# Design review: a minibinder against a glycoside hydrolase family 19 domain

The surface this binder covers is mostly helical. It consists of a stretch near the target's N terminus, the target's C-terminal helix, and a helix and loops lying between them, with leucine and alanine side chains flanked by charged ones. The target is a glycoside hydrolase family 19 catalytic domain-containing protein, and the binder is an 83-residue minibinder that meets it mainly through its fourth helix.

Target sequence: MGAGKYAKPLEDACIRFGITTPLQHAHFLAQVAHESDGFATATEYASGRAYEGRADLGNTKPGDGVRFKGRGLIQLTGRANYQAYSLDLYGDDRCVQNPAMVAQLPDAALAAGWFWKTHRLNELADQDSVVKVTRRINGGTNGLDDRTKRLAQAKKLIAALGDR

Starting binder: MSRSERRLVRRLARSSSPEVREYARALRRYFRARDDPRASRAERRRALNRVADAFRRAAGDMPDEEFAQQFLLLMQLRARLAR

Computed backbone of the complex, before any changes:
């Protein structure tokens, strides 16, 4: 499964959620590419059992960890996040009732843009801090080396655009 | 076109993918229109829209690093044209 199907939805999400500068784009793409395993998946490989009972995710009902495992290009995780996203995008709880839809277009890209905006990740991207962005996305530094590598690759293009 | 832009276009033009080769051609046409002082804003916009269409068709044949770089390029070209 190639990244091609996400091209237009990601463009639309950047426009919709105010991801506009070269540095913001570079940070956004680095995180999305990391979270989607290079755009290979929009559903977490693991079962989600590790998220059972996580109060910080709102996973207070039995089975919530599996039910609200990571989906979408940013790996939206947890009942609380699915509920907030569903309410903001649709005015109802459809994504709580059917969490699998977050792995499908357009939600796979929209949830990434939504998460980025609602967690004010542009502000951290403007500081050029991949560590701070990573911590806000996953609560720690999991995958920081890969995210940093992807960011550096994106920044090489920004430098190349400065030619004549 | 800058030296970097010429290198990019030539590299993409050597792809085994016909879709990536068409993307390279669309990108060259845009850079020529951008650099032509007689090209209208509408003409430049149409050329950039063709780059975007070609990118979407070619993206499935790109490694994820190439996809990210070309997506970033496209978003920057759009931002520059909007100014």
């Amino acid at each position: 499964m190639g990244a091609g199907k996400y091209a237009k939805p990601l463009e639309d999400a950047c426009i919709r959620f105010g991801i506009t500068t070269p540095l913001q784009h570079a940070h956004f793409l680095a995180q999305v590419a990391h979270e989607s395993d290079g755009f290979a998946t929009a559903t977490e490989y693991a079962s989600g059992r590790a998220y059972e009972g996580r109060a910080d995710l709102g996973n207070t009902k039995p089975g919530d960890g599996v039910r609200f495992k990571g989906r979408g290009l940013i790996q939206l995780t947890g009942r609380a996040n699915y509920q907030a996203y569903s309410l903001d995008l649709y005015g109802d709880d459809r994504c709580v009732q059917n969490p699998a839809m977050v792995a499908q277009l357009p939600d796979a890209a929209l949830a990434a843009g939504w998460f980025w905006k609602t967690h004010r990740l542009n502000e951290l991207a403007d500081q050029d801090s991949v560590v701070k962005v990573t911590r806000r996305i996953n609560g720690g530094t999991n995958g920081l080396d890969d995210r940093t590598k992807r960011l550096a690759q994106a920044k090489k293009l920004i430098a190349a655009l400065g030619d004549r | 076109m800058s030296r970097s832009e010429r290198r990019l276009v030539r590299r993409l033009a050597r792809s085994s993918s016909p879709e990536v080769r068409e993307y390279a051609r669309a990108l060259r046409r845009y850079f020529r229109a951008r650099d032509d002082p007689r090209a209208s804003r509408a003409e430049r916009r149409r050329a950039l829209n063709r780059v975007a269409d070609a990118f979407r068709r070619a993206a499935g044949d790109m490694p994820d690093e190439e996809f990210a770089q070309q997506f970033l390029l496209l978003m920057q070209l759009r931002a520059r044209l909007a100014r």

All structures and binding outcomes here are computed predictions, not measurements. Every substitution is in the binder, and each variant is built on and compared with the incumbent, the best design up to that point.

## The middle of helix 4

The first variant puts aspartate in place of Ala68, tyrosine in place of Phe71 and glutamine in place of Arg78. It ranks far lower, with no reliable pose. In the starting design, Ala68 grazes target Leu29, Phe71 rests on target Leu10, Glu11 and Leu29, and Arg78 forms a salt bridge with that glutamate. Polar groups in a greasy patch and a lost charge pair are both plausible costs.

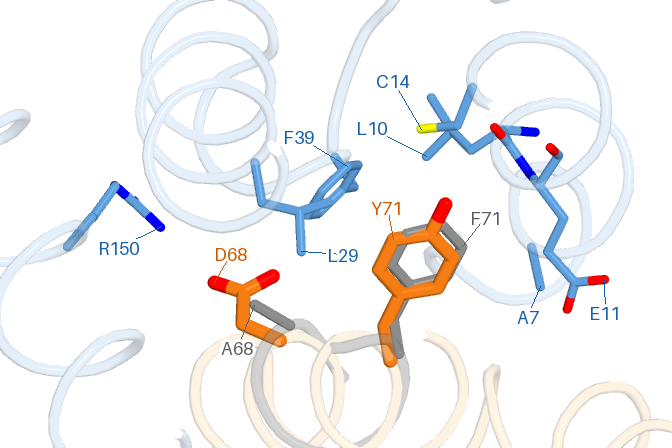
Tyrosine at 71 and aspartate at 68, overlaid on the earlier pose near target Leu10, Glu11 and Leu29, with old side chains gray, new ones orange and target residues blue. Throughout, dashed lines are the polar contacts of just the one model drawn; the description keeps to bonds found in a majority of the models.

Arginine in place of Ser2, arginine in place of Phe71 and glutamate in place of Gln76 are predicted to be very damaging, and the complex cannot be modelled with confidence. Ser2 hardly reaches the target, but Gln76 lies against target Pro22 and Leu161 and hydrogen-bonds to target His25. Charges at 71 and 76 probably suit these largely nonpolar surroundings poorly.

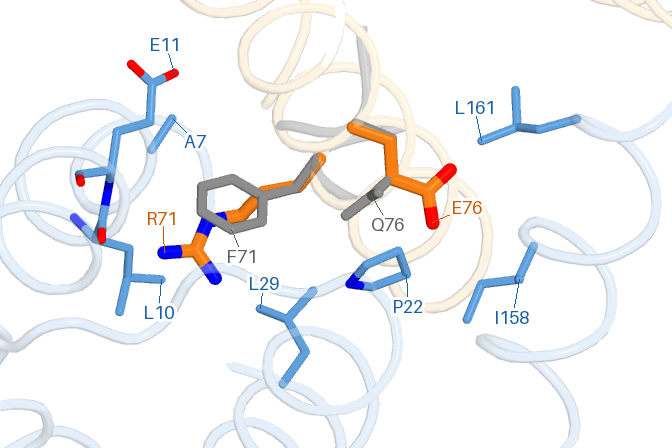
Arginine at 71 and glutamate at 76, overlaid on the earlier pose near target Leu10, Pro22, Leu29 and Leu161.

Isoleucine in place of Ala68 is predicted to strengthen binding. Where alanine only brushes target Leu29, isoleucine packs against both it and target Ala154, apparently filling spare hydrophobic space. This variant becomes the incumbent.

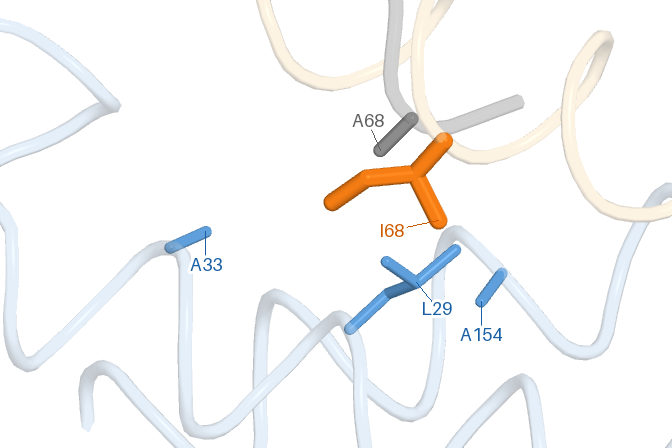
Isoleucine at 68 with target Leu29, Ala33 and Ala154.

With alanine in place of Gln69, predicted affinity falls. Both side chains touch target Leu157, but alanine cannot make glutamine's hydrogen bond to the backbone of target Gln153, and binder Ile68 loses target Ala154. In this setting, the glutamine seems to help seat the helix.

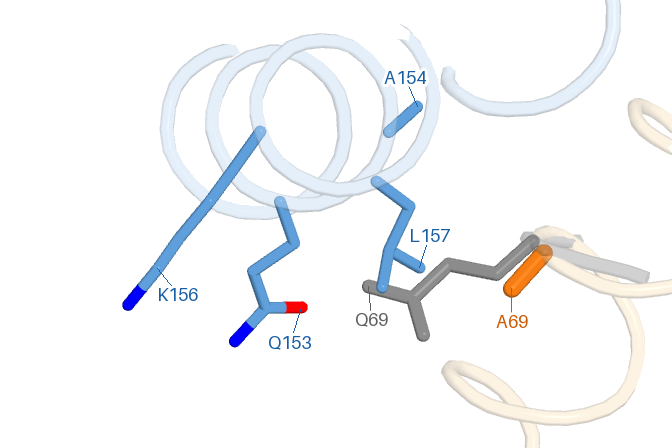
Alanine at 69 with target Gln153, Ala154 and Leu157.

## Along the length of helix 4

A variant with methionine in place of Arg7, asparagine in place of Asp64 and lysine in place of Arg80 ranks lower. Positions 7 and 80 make little or no contact before or after. Asn64 touches target Met1 and hydrogen-bonds to the backbone of target Gly38, but gives up aspartate's salt bridge with target Arg150. That exchange may contribute, though it is not tested alone.

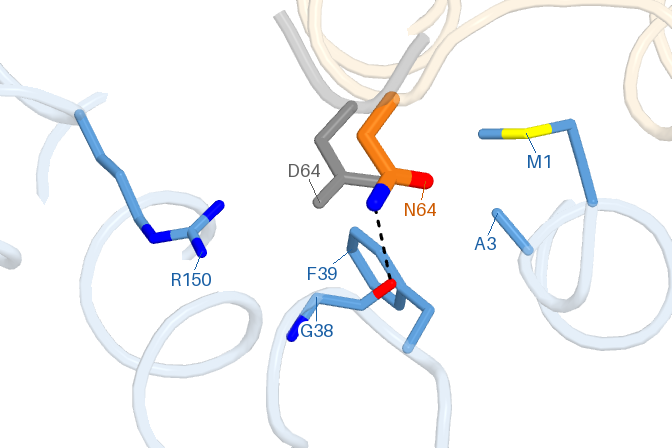
Asparagine at 64 with target Met1, Gly38 and Arg150.

Tyrosine in place of Leu72 is predicted to be very harmful, leaving no dependable pose. The leucine sits in a pocket formed by target His25, Ala26, Leu29, Ala154 and Ile158. With the incumbent's neighboring side chains as they are, a larger, rigid ring probably lacks room.

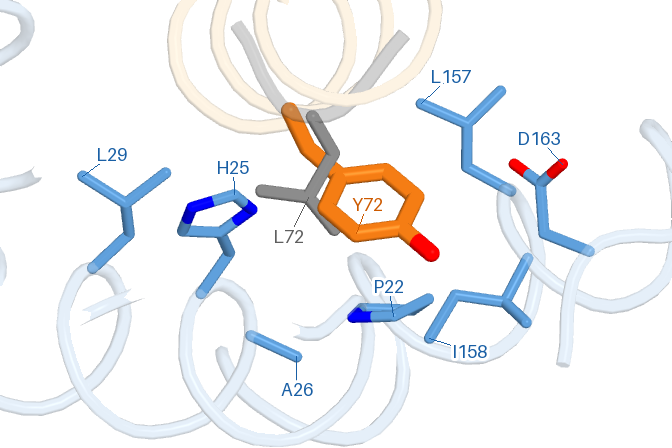
Tyrosine at 72 with target His25, Ala26, Leu29 and Ile158.

Next come glutamate in place of Gln70, glutamate in place of Arg78 and glutamine in place of Arg80. Predicted affinity falls sharply, and no convincing complex emerges. Gln70 and Arg80 are marginal contacts, whereas Arg78 pairs with target Glu11. Turning that attraction into repulsion is the likeliest cause.

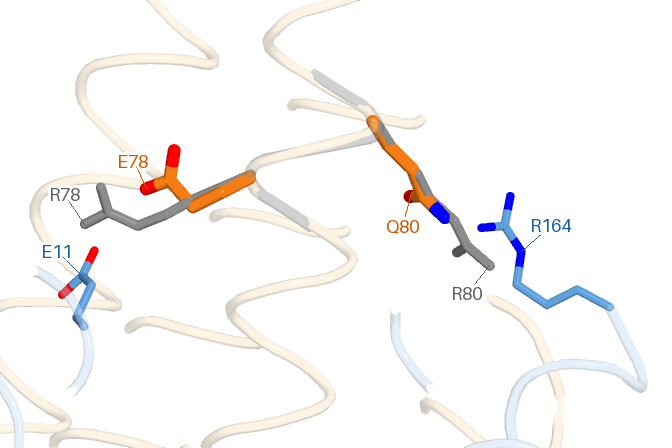
Glutamine at 80 and glutamate at 78, overlaid on the earlier pose with target Glu11 and Arg164.

Glutamine in place of Phe67 is predicted to weaken binding greatly, and the binder's placement becomes uncertain. The phenyl ring covers target Ala3, Ala7, Leu10 and Phe39. A flexible, polar amide presumably cannot stand in for it on this nonpolar patch.

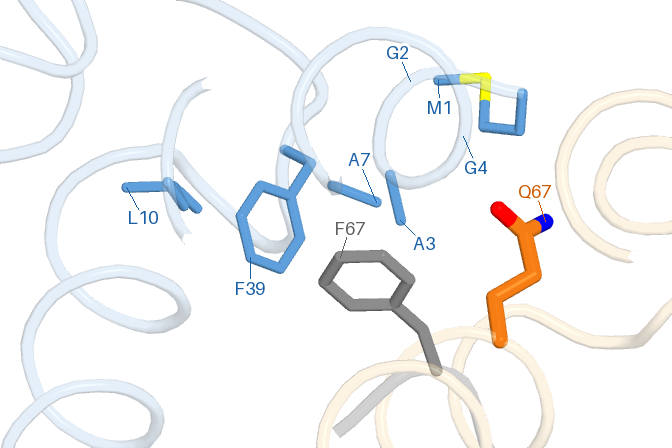
Glutamine at 67 with target Ala3, Ala7, Leu10 and Phe39.

## Around target Glu11 and His25

Isoleucine in place of Leu8, tyrosine in place of Arg56 and glutamine in place of Glu66 are predicted to be highly advantageous. Arg56 pairs with target Glu11 but also lies against the like-charged target Lys8. Tyr56 hydrogen-bonds to that glutamate and packs on target Ala7 and Lys8, plausibly keeping a polar link without the repulsion.

Binder Ile8 just reaches target Leu157, and Gln66 makes no steady contact. Elsewhere, binder Ser4 gains target Ala160 while binder Phe55 leaves target Ala7. The credit cannot be divided, and all three substitutions pass into the new incumbent.

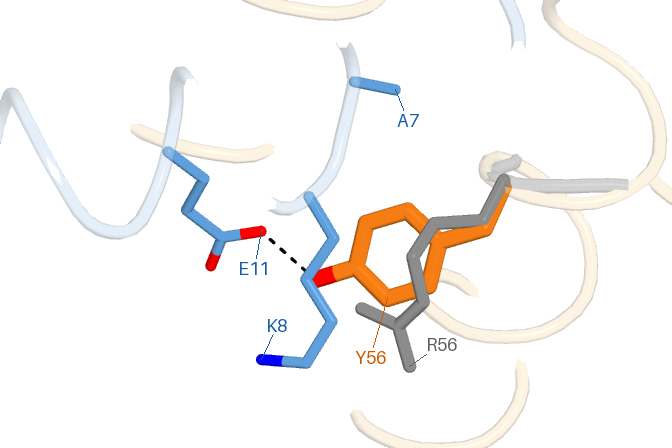
Tyrosine at 56 with target Ala7, Lys8 and Glu11.

Combining alanine in place of Gln69, leucine in place of Phe71 and tyrosine in place of Leu72 is predicted to be helpful. Ala69 loses the backbone hydrogen bond but touches target Leu157 and Ile158. Leu71 leaves target Leu10, Cys14 and Leu29 to lie on target Glu11 and His25. Tyr72 packs on target Pro22, His25 and Ile158, and its backbone hydrogen-bonds to the histidine. Binder Glu65 also gains a salt bridge with target Arg150, while binder Ser4 loses target Ala160.

Ala69 and Tyr72 each rank lower alone on an earlier incumbent, so context matters. Smaller side chains at 69 and 71 may let the helix settle with room for the ring. All three are carried forward.

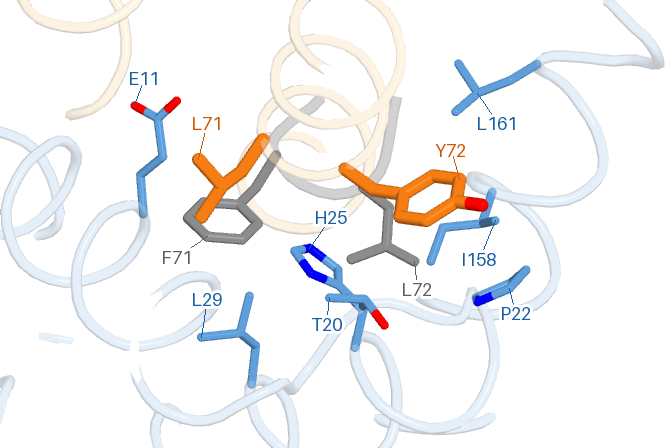
Tyrosine at 72 and leucine at 71 with target Glu11, Pro22, His25 and Ile158.

## The edge by target Phe39 and Arg150

With serine in place of Ala59, tyrosine in place of Pro63 and phenylalanine in place of Leu73, the design ranks much lower. Local contacts explain little: position 59 stays marginal, 63 has no steady partner, and 73 still touches target Leu161. The pose shifts, however, and binder Asp64 and Glu65 lose their packing on target Phe39 and Arg150, respectively. Removing the proline may loosen the loop leading into helix 4.

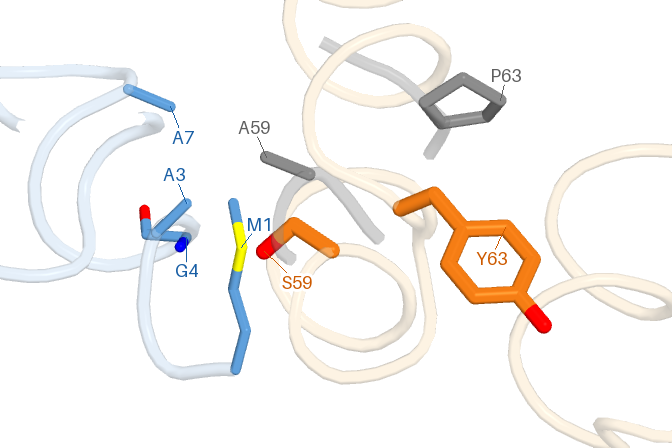
Serine at 59 and tyrosine at 63 with target Ala3, Gly4 and Ala7.

Glutamate in place of Met62, leucine in place of Asp64 and aspartate in place of Phe67 are predicted to be severely damaging, with no trustworthy pose. Met62 has no steady contact to lose, and leucine cannot pair with target Arg150. Given the result with glutamine at 67, the chief suspect is a charge replacing the ring on the target Phe39 patch.

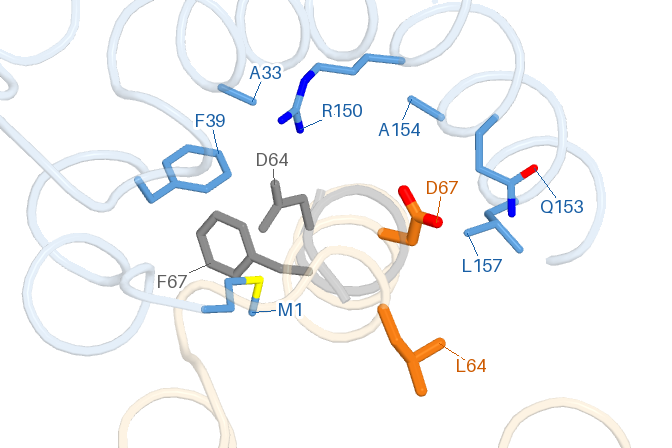
Aspartate at 67 and leucine at 64, overlaid on the earlier pose near target Phe39 and Arg150.

Predicted affinity falls steeply with isoleucine in place of Tyr56, asparagine in place of Glu65 and tyrosine in place of Ile68. No clear pose is found. The substitutions remove the hydrogen-bonding partner of target Glu11 and a salt bridge to target Arg150, and put a bulky ring where isoleucine fits between target Leu29 and Ala154. Any of these could be responsible.

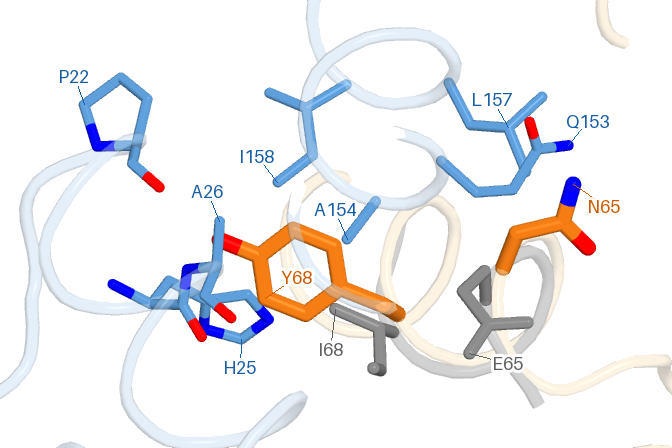
Tyrosine at 68 and asparagine at 65, overlaid on the earlier pose near target His25, Gln153 and Ala154.

Lysine in place of Asp64 is predicted to weaken binding substantially. Aspartate touches target Gly38 and Phe39 and pairs with target Arg150, while lysine keeps only the glycine. The pose moves, and binder Glu65 stops packing on target Arg150 and Gln153. Repulsion between the lysine and the arginine is a reasonable explanation.

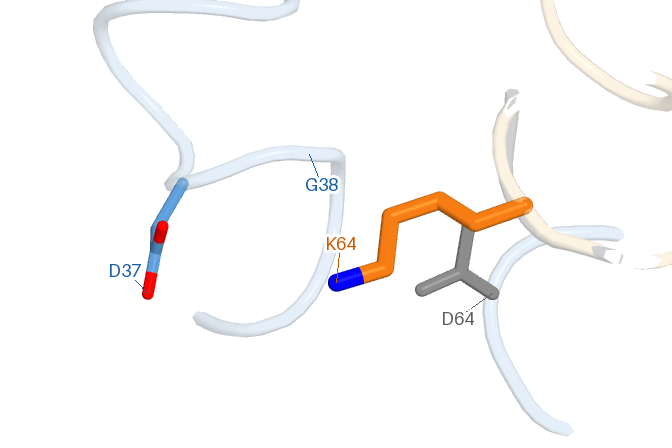
Lysine at 64 with target Asp37 and Gly38, with the old binder overlaid on the new pose.

## Beside the target's C-terminal helix

A variant carrying valine in place of Ala69, methionine in place of Tyr72 and tryptophan in place of Leu73 ranks lower. Val69 keeps target Leu157 but loses Ile158. Met72 trades target Pro22 and Ile158 for Ala26, Ala154 and Leu157, and Trp73 contacts target Leu157 instead of Leu161. Binder Glu65 loses its salt bridge too, suggesting that the repacking disturbs the start of the helix.

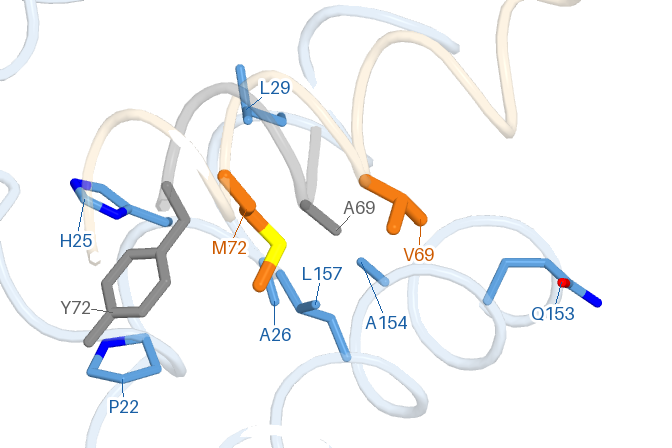
Methionine at 72 and valine at 69 with target His25, Ala26, Ala154 and Leu157.

Isoleucine in place of Asp64, tyrosine in place of Gln70 and lysine in place of Arg78 are predicted to be tolerated, ranking about level, and the incumbent stays. Ile64 retains target Gly38 and Phe39, Tyr70 packs on target Leu161 where glutamine only grazes it, and Lys78 keeps the pair with target Glu11. Both salt bridges to target Arg150 vanish, so they are not indispensable, although the added packing may be compensating.

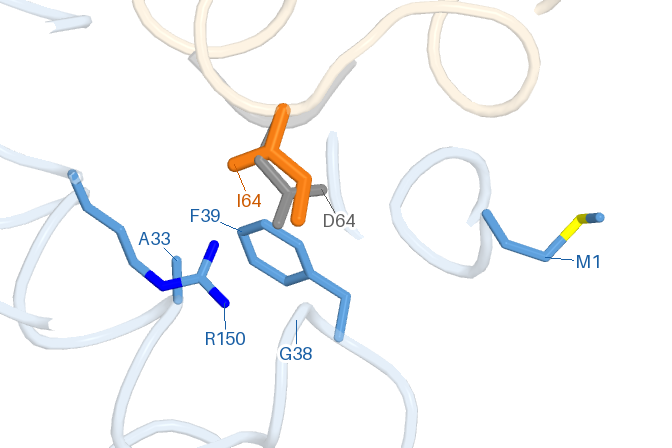
Isoleucine at 64 with target Gly38, Phe39 and Arg150.

On its own, valine in place of Ala69 is predicted to be harmful. It keeps target Leu157 and Ile158 and adds Leu161, yet binder Glu65 loses target Ala154. The contacts do not fully explain the drop, but the branched side chain may prop the helix away from its seat.

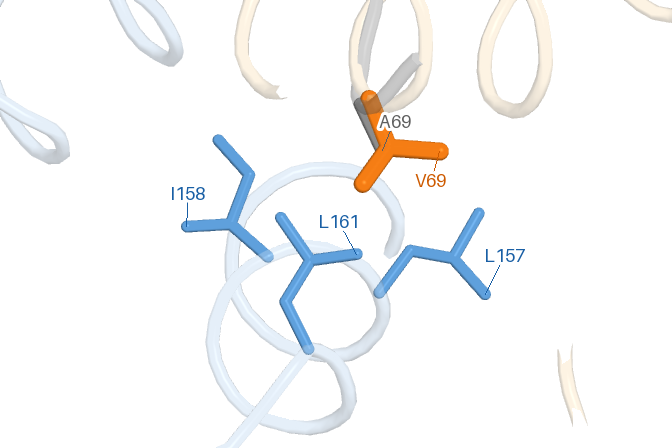
Valine at 69 with target Leu157, Ile158 and Leu161.

Serine in place of Phe67, alanine in place of Leu71 and histidine in place of Tyr72 rank far lower and yield no credible pose. Each replacement is smaller, probably stripping packing from the target Phe39 patch and from around target His25 at once.

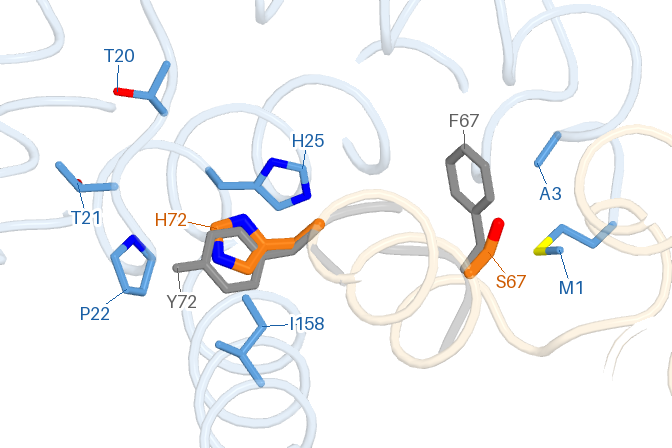
Histidine at 72 and serine at 67, overlaid on the earlier pose near target Ala3, Pro22, His25 and Ile158.

## What the predictions favor

The best design carries Ile8, Tyr56, Gln66, Ile68, Ala69, Leu71 and Tyr72. It ranks far higher than the starting binder, and its modelled interface is confident.

Final binder: MSRSERRIVRRLARSSSPEVREYARALRRYFRARDDPRASRAERRRALNRVADAFYRAAGDMPDEQFIAQLYLLMQLRARLAR

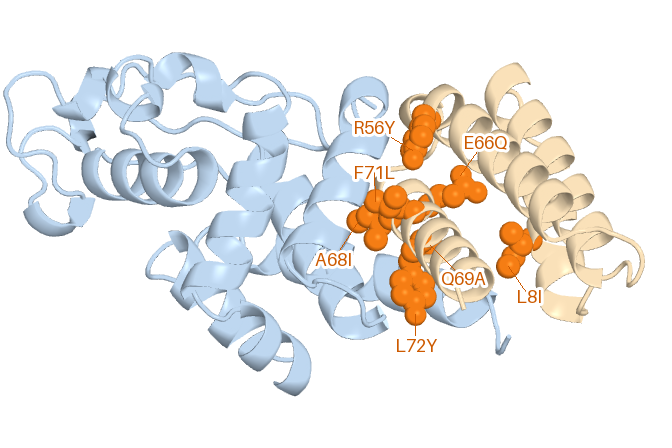
The final complex, with the target pale blue, the binder pale orange and the side chains that differ from the start as orange spheres.

The predictions favor a closely fitted hydrophobic face on helix 4. Its main elements are phenylalanine at 67 over target Ala3, Ala7, Leu10 and Phe39, and isoleucine at 68 against target Leu29 and Ala154. Positions 69, 71 and 72 are best treated as a set. Alanine, leucine and tyrosine together suit the surface around target His25 and Ile158, although that alanine or tyrosine alone ranks lower in an earlier design. Binder Leu73 and Ile8 extend the packing to target Leu161.

At the edges, the higher-ranking designs meet target Glu11 with a positive side chain at 78 and a tyrosine at 56, which also lies against target Lys8. Acids at 64 and 65 complement target Arg150, though isoleucine at 64 is tolerated in one combination.

The predictions argue against small or polar replacements for Phe67, a positive charge at 64, and valine at 69 beside Tyr72. On the less direct evidence of combined substitutions, they also discourage charges at 68 or 71, a bulky ring at 68 and loss of the positive charge at 78.